# Nanobody mutations at a helical surface of UPF0305 protein Mpal_0722

Target, Mpal_0722 from Methanomicrobiales (possibly a single domain): MNGSDLLLRIQSDLEEISGYTSRIAVEIPLRSEEPSTIISRLAVYNYQTYLEIRSLSGIAPDFEIDEKRLGQMYSVLAHYLDRYAPGNEDLHCYVTAISIYLTFIAHKPLHPPGSFSEEIQIVRRGSLYYCSGRRKFIRDNPSLCRFCVCQPA

Starting nanobody (VHH, 125 residues): QVQLQESGGGLVQAGGSLRLSCAASGRTFKIQAMGWFRQAPGKEREFVATIRLFDPDTYYTDSVKGRFTISRDNAKNTVYLQMNSLKPDDTAVYYCAASRSWGGNLRLESNYNYWGQGTQVTVSS

Structure prediction before any mutation:
Amino acid sequence: MNGSDLLLRIQSDLEEISGYTSRIAVEIPLRSEEPSTIISRLAVYNYQTYLEIRSLSGIAPDFEIDEKRLGQMYSVLAHYLDRYAPGNEDLHCYVTAISIYLTFIAHKPLHPPGSFSEEIQIVRRGSLYYCSGRRKFIRDNPSLCRFCVCQPA
Amino acid sequence: QVQLQESGGGLVQAGGSLRLSCAASGRTFKIQAMGWFRQAPGKEREFVATIRLFDPDTYYTDSVKGRFTISRDNAKNTVYLQMNSLKPDDTAVYYCAASRSWGGNLRLESNYNYWGQGTQVTVSS
Repeated sequence: MNGSDLLLRIQSDLEEISGYTSRIAVEIPLRSEEPSTIISRLAVYNYQTYLEIRSLSGIAPDFEIDEKRLGQMYSVLAHYLDRYAPGNEDLHCYVTAISIYLTFIAHKPLHPPGSFSEEIQIVRRGSLYYCSGRRKFIRDNPSLCRFCVCQPA
Repeated sequence: QVQLQESGGGLVQAGGSLRLSCAASGRTFKIQAMGWFRQAPGKEREFVATIRLFDPDTYYTDSVKGRFTISRDNAKNTVYLQMNSLKPDDTAVYYCAASRSWGGNLRLESNYNYWGQGTQVTVSS
């Protein structure tokens, strides 16, 4: 499949949770004024990414997607979200769509660049991103770090 | 929830062809594989063919190899079963099925989480 096929799938997935995303559209702008917590910073980053996805016409650069890696990421995301956010199917869909977009289409980190947390600092140098937390958190089971575009810092 | 809608069934002469379609709708983001099972009158439902939606490996029961081809359109969440050189023994209700499992034996009915209503295929001699 190519980038446009994947983007259409992501946009379709997000349409299935329109009630959830409508609630987020009200809640997140209020938080972005004072994003003091790790959860709030991630929520703002994900919402900004959601708006980016919504702004696209469904046509992305015509490049091939590594479908084996894509399927592996979907599987690890399912296990990750079942462990850390059990029972929240709307959140599962939302985070999955955003994470797949960041990795395979946008080529951006799964966490916001800058000082995300005490253990996760993400610095951009040229076209590459470097994450201080990668060496530690890649060892978690499950972990999304092996799919994140960031290099070890 | 996931809904599966089959189409393309019908009556055909032996040696003829049919193309079945199955469209998935709803919360399809966790589906990893889609495929077809069939149930002939008086028989147990049996595996026919399946495809992984990502890294698309295909699996066929022996009696359909070389005659049936499964394919996918991930942008439309749709799989197709092209059935050529049809035989009266292919007469059955064909069910679309979807699995959330990346691994496991995709020939086993128990690994499929979602099922369509079925479409009748009748091959006359």

The site was almost entirely helical, with acidic residues around two areas that received the binder's phenylalanines. Binder F29 in CDR1 lay against target H92, C93 and T96, while F54 in CDR2 sat among target R9, E67, L70, G71 and Y74. Binder R27, K30 and R72 formed salt bridges to the acidic residues, and W102 in CDR3 rested on target G71 and S75.

All structures were computed, and every binding outcome came from a predicted interface, with nothing measured. Numbering is sequential along each chain and follows no antibody scheme. All mutations were in the binder, and the starting design was the first running best.

## 1. T28D/F29Q

For binding to the target, T28D/F29Q was predicted to be strongly detrimental. In CDR1, T28 had only grazed target R9 and D13, whereas F29 had lain against H92, C93 and T96. The variant could not be placed reliably, so its contacts were unknown. Losing the ring or bringing an acid near target D13 could have hurt, but the two effects could not be separated. Neither mutation was kept.

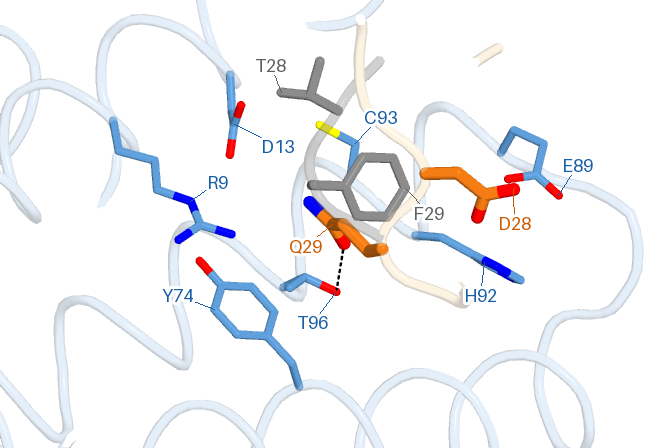
T28D/F29Q, with old side chains in gray, new ones in orange, and target R9, D13, Y74, E89, H92, C93 and T96 in blue. The close-ups each come from a single predicted structure, whose polar contacts are dashed; the description keeps to bonds found in a majority of the models.

## 2. F29H/D55W

In this model, F29H/D55W appeared to leave the binder much worse at binding the target. It put a smaller, more polar ring where F29 had met target H92, C93 and T96, and a bulky indole where D55 in CDR2 had touched target K68. No trustworthy pose emerged to show which change was responsible, and the starting design remained the running best.

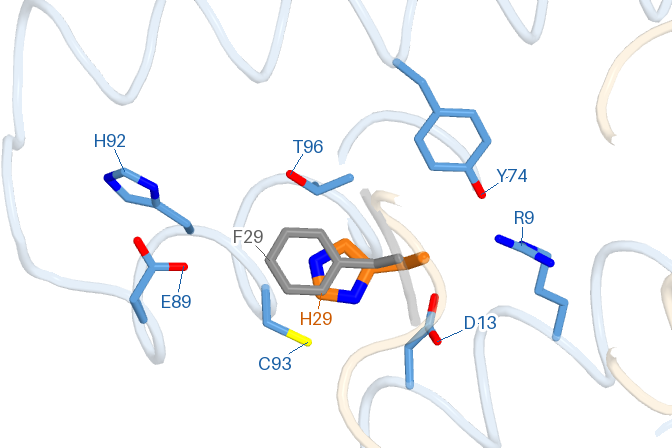
F29H, with the variant laid onto the earlier design's pose, near target R9, D13, H92, C93 and T96.

## 3. Q32L

Given Q32L, the variant was expected to surpass the running best in binding the target. Q32 in CDR1 had only brushed target G71, Y74 and S75, while leucine settled against Y74 and S75. The closer fit to this helix may have helped, although that alone did not establish a need for a hydrophobic side chain. Q32L was carried forward.

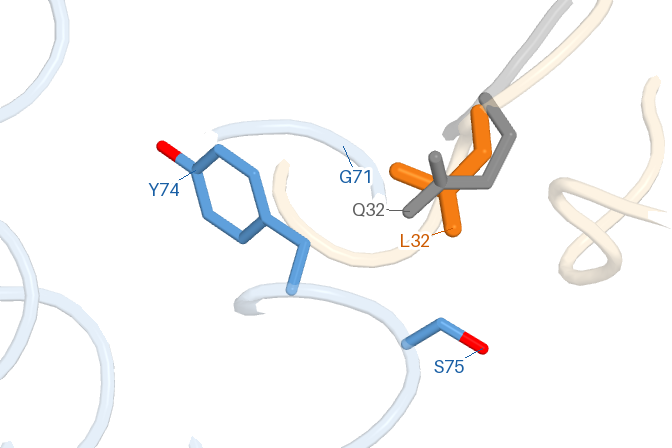
Q32L beside target G71, Y74 and S75.

## 4. F54W

The F54W mutant looked like a large step backward in predicted binding. In the running best, F54 contacted target M1, R9, E67, L70, G71 and Y74. Tryptophan kept all but E67 and added a main-chain hydrogen bond with target K68, while binder T28 gained a backbone hydrogen bond to R9. However, binder D55 lost its hold on E67, and L32 parted from S75. The larger ring probably fitted only at its neighbours' expense, so F54 stayed.

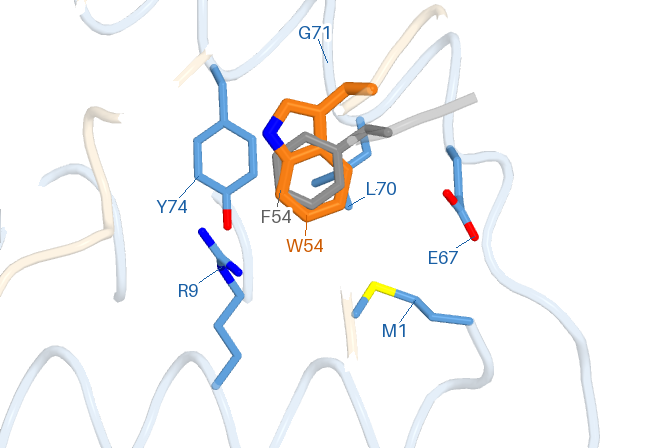
F54W among target M1, R9, E67, L70, G71 and Y74.

## 5. L32D

For predicted binding, L32D was roughly neutral. Aspartate gave up leucine's contacts with target Y74 and S75 and found no lasting partner. Elsewhere, binder R27, F29 and N74 gained contacts with target E16, D13 and E67 respectively, while F54 lost M1 and E67, and D55 lost its backbone hydrogen bond to E67. These changes may have balanced out, suggesting that leucine's packing was dispensable. The running best retained L32.

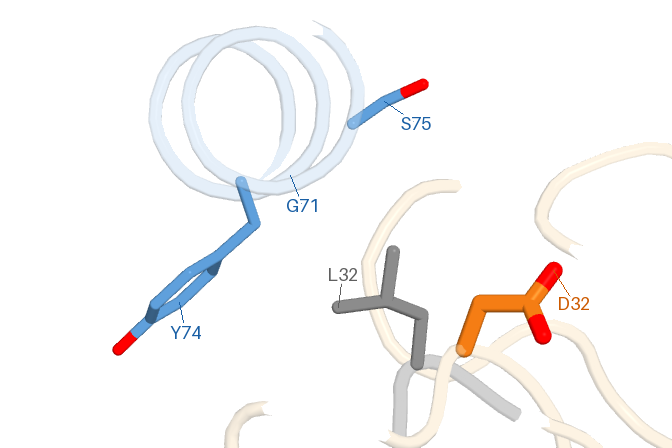
L32D beside target G71, Y74 and S75.

## 6. F29L

As modelled, F29L left the binder far worse at binding the target. Phenylalanine had rested against target H92, C93 and T96, and with leucine no reliable pose was found. Because leucine is also hydrophobic, the result suggested that this surface needed the shape of a flat ring. The mutation was dropped.

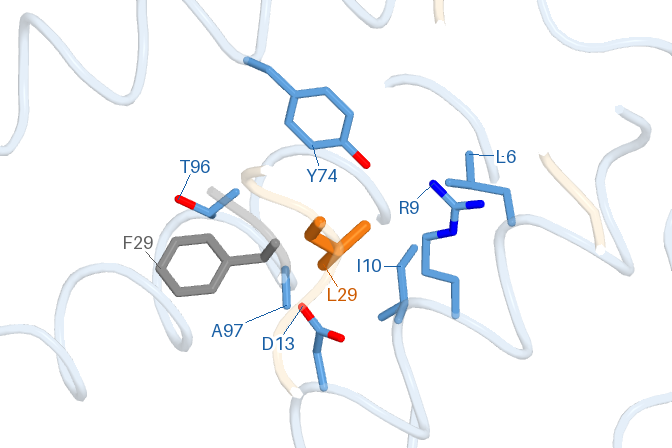
F29L with target L6, R9, I10, D13, Y74, T96 and A97.

## 7. L53I

With L53I, the variant was expected to bind about as well as the running best. L53 in CDR2 had skimmed target E67, and isoleucine made similarly faint contact with R9 and E67. A swap of equal size at the edge of the interface apparently changed little, and L53 remained.

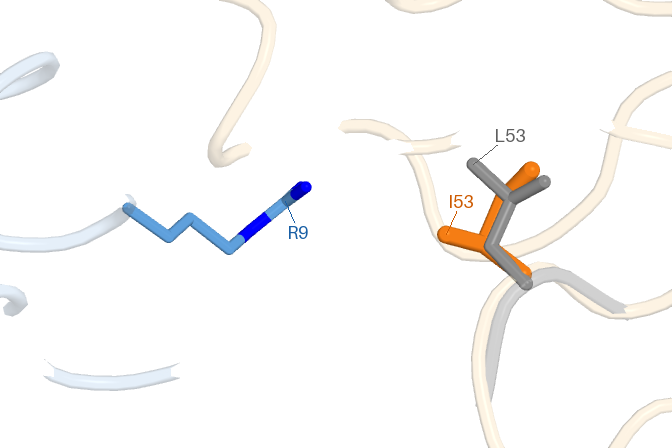
L53I near target R9.

## 8. D55S

The D55S mutant looked like a major setback for computed binding. D55 had lain against target E67 and K68, with a backbone hydrogen bond to E67, whereas serine hardly reached E67. Aspartate's greater length, and perhaps its negative charge beside K68, may have held CDR2 against this helix. D55 was retained.

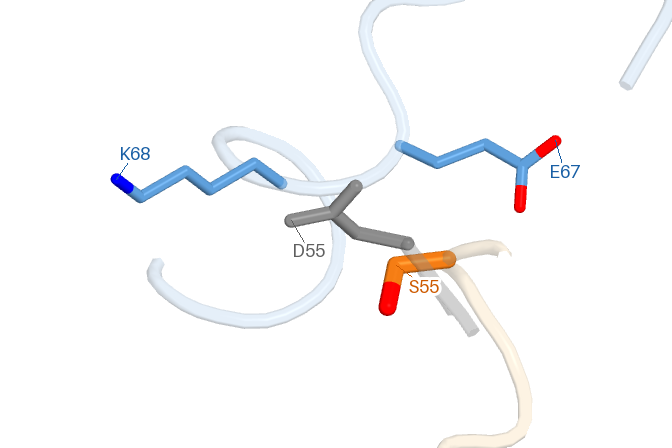
D55S beside target E67 and K68.

## 9. I31T

For binding to the target, I31T was computed to be highly detrimental. Both isoleucine and threonine at this CDR1 position made only glancing contact with target R9, so the contacts did not explain the loss. Isoleucine may have supported the shape of the loop from within the binder. It stayed in the running best.

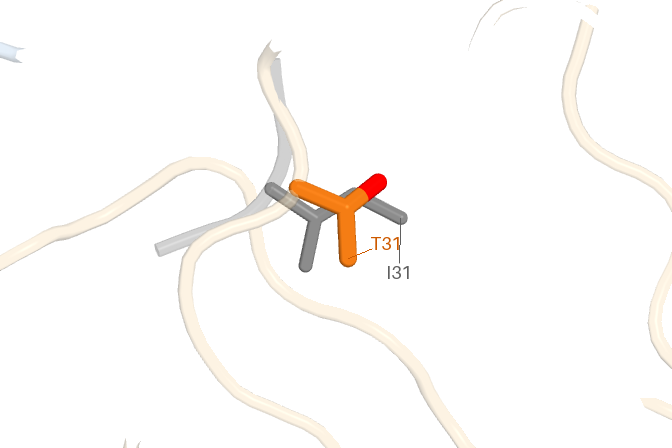
I31T, with no target residue close enough to be drawn.

## 10. G103D

In this model, G103D appeared to make the binder better at binding the target. Neither glycine nor aspartate at this CDR3 position made a persistent target contact, leaving the gain unexplained. Replacing glycine restricts the backbone and might have steadied the loop beside binder W102. G103D joined Q32L in the running best.

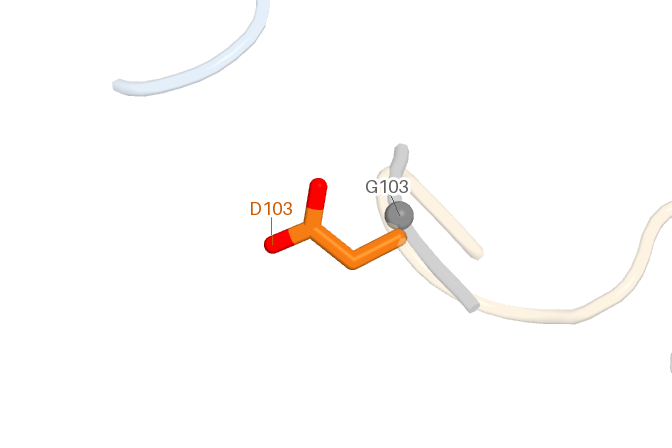
G103D, with no target residue near enough to appear.

## 11. K30H

Given K30H, the variant was expected to fall short of the running best in binding. K30 in CDR1 had formed salt bridges with target D82 and E89, and had both leaned on and hydrogen-bonded to H92. Histidine only grazed E89, although binder F29 gained contact with target D13. Being shorter and mostly uncharged, histidine probably could not bridge the acids. K30 was kept.

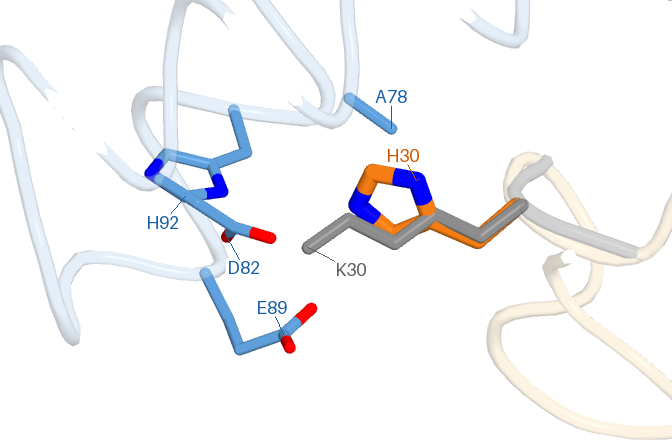
K30H with target A78, D82, E89 and H92.

## 12. R27S/L53W

The R27S/L53W mutant looked like a step backward in predicted binding. In CDR1, serine lost R27's salt bridge to target D90 and merely brushed E89. Binder position 53 exchanged a faint contact with target E67 for another with R9. The missing salt bridge was a plausible cause, but the bulk of tryptophan could also have contributed. Neither mutation was carried forward.

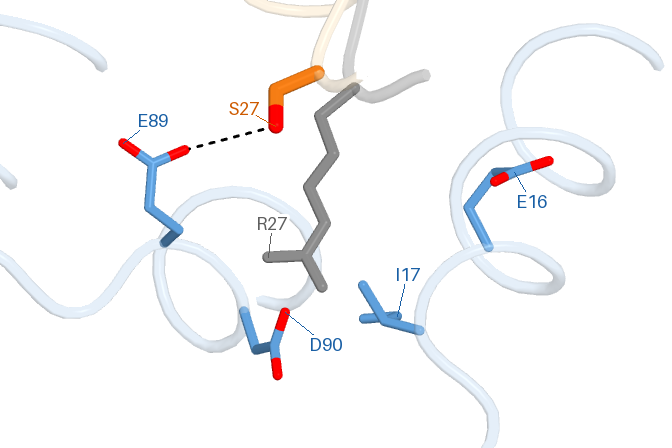
R27S near target E16, I17, E89 and D90.

## 13. F54K

For predicted binding, F54K was severely detrimental. Of phenylalanine's broad contacts, lysine kept only target Y74, and the binder shifted on the surface. Binder T28 gained hydrogen bonds to target E16 and F29 reached D13, but K30 lost its salt bridge to E89, and L32 left Y74 and S75. A flexible, charged chain apparently could not replace the ring beside target L70 and R9. The running best was unchanged.

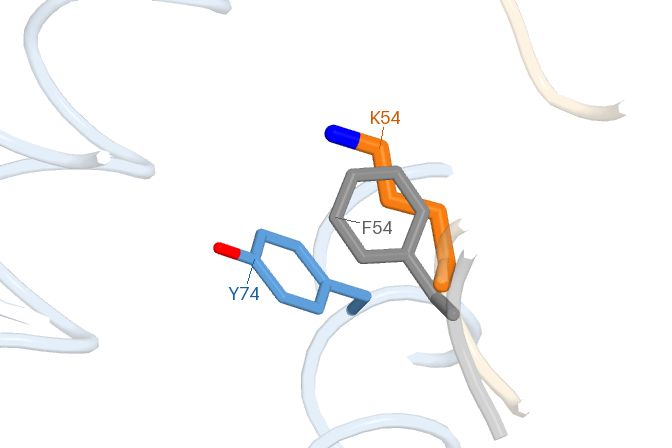
F54K beside target Y74, with the old binder laid onto the new pose.

## 14. K30S

As modelled, K30S left the binder worse at binding the target. Serine made no stable contact, giving up lysine's salt bridges to target D82 and E89 and its interactions with H92. Together with K30H, this suggested that the position needed reach and positive charge. K30 again stayed.

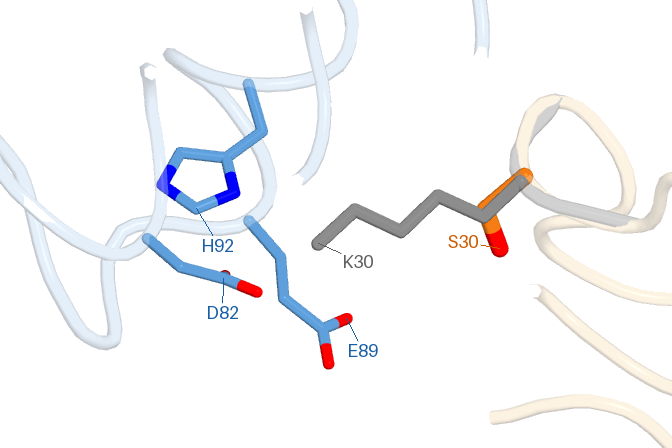
K30S with target D82, E89 and H92.

## 15. F54I

With F54I, the variant was expected to fall far short of the running best in binding. Isoleucine still touched target L70 and Y74 but no longer M1, R9, E67 or G71. Binder R72 also lost its salt bridge to E67, and W102 its contact with S75. The smaller, branched side chain seemed unable to span the space that phenylalanine filled, and it was not kept.

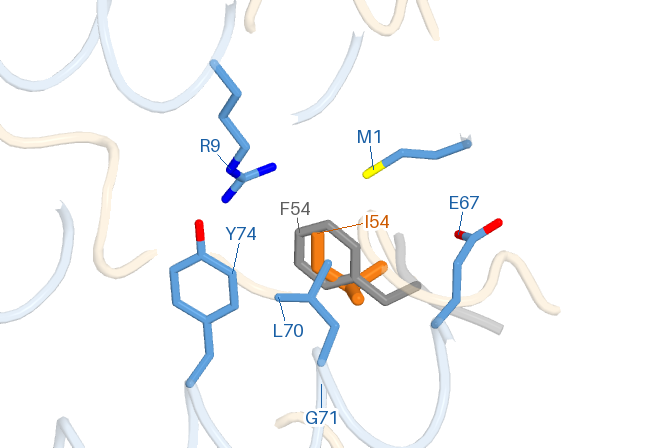
F54I among target M1, R9, E67, L70, G71 and Y74.

## 16. F29H/D57I

The F29H/D57I mutant looked like an improvement in predicted binding. Histidine preserved phenylalanine's contacts with target H92, C93 and T96, while position 57 in CDR2 had no lasting target contact before or after. Binder K30 reached target A78, framework D73 gained a backbone hydrogen bond to R9, and N74 met D5, though F54 lost E67.

Neither mutation could be credited alone. The tolerance of histidine fitted a preference for a flat ring and pointed to D55W as the likelier problem in variant 2, although the background had also changed. Both mutations were carried forward.

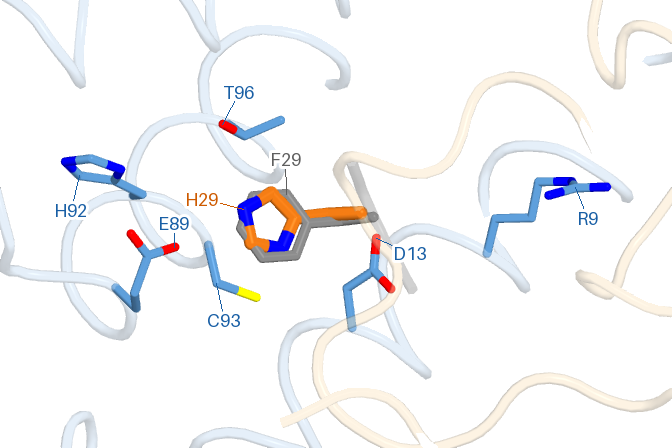
F29H with target R9, D13, E89, H92, C93 and T96.

## The final design

The overall best design carried F29H/Q32L/D57I/G103D. It had a confidently modelled interface and was predicted to bind far better than the start.

Final sequence: QVQLQESGGGLVQAGGSLRLSCAASGRTHKILAMGWFRQAPGKEREFVATIRLFDPITYYTDSVKGRFTISRDNAKNTVYLQMNSLKPDDTAVYYCAASRSWDGNLRLESNYNYWGQGTQVTVSS

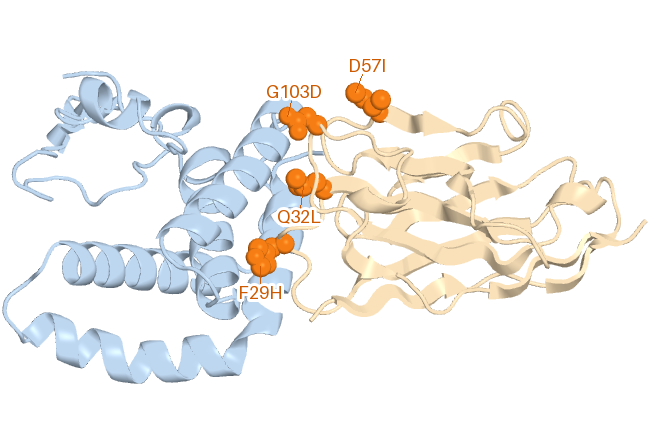
The whole final complex, with the target in pale blue, the binder in pale orange, and the side chains that differ from the start as orange spheres.

## What this target wants from a binder

The predictions favored flat rings at binder positions 29 and 54. Phenylalanine suited position 54, against target R9, L70, G71 and Y74, far better than tryptophan, isoleucine or lysine. Position 29, against target H92, C93 and T96, accepted phenylalanine or, alongside D57I, histidine.

Around these rings, the predictions favored a long, positive side chain at binder position 30 for target D82 and E89, aspartate at 55 beside target E67 and K68, and probably arginine at 27 for target D90. Binder I31 and D103 were preferred despite little or no target contact, while position 32 accepted leucine or aspartate and 53 leucine or isoleucine. Binder framework residues 72 to 77, R100 and W102 also contacted the target in the final model but were never varied.

The changes to avoid, on these predictions, were removing the ring at 29, replacing F54, shortening K30 or D55, and putting threonine at 31.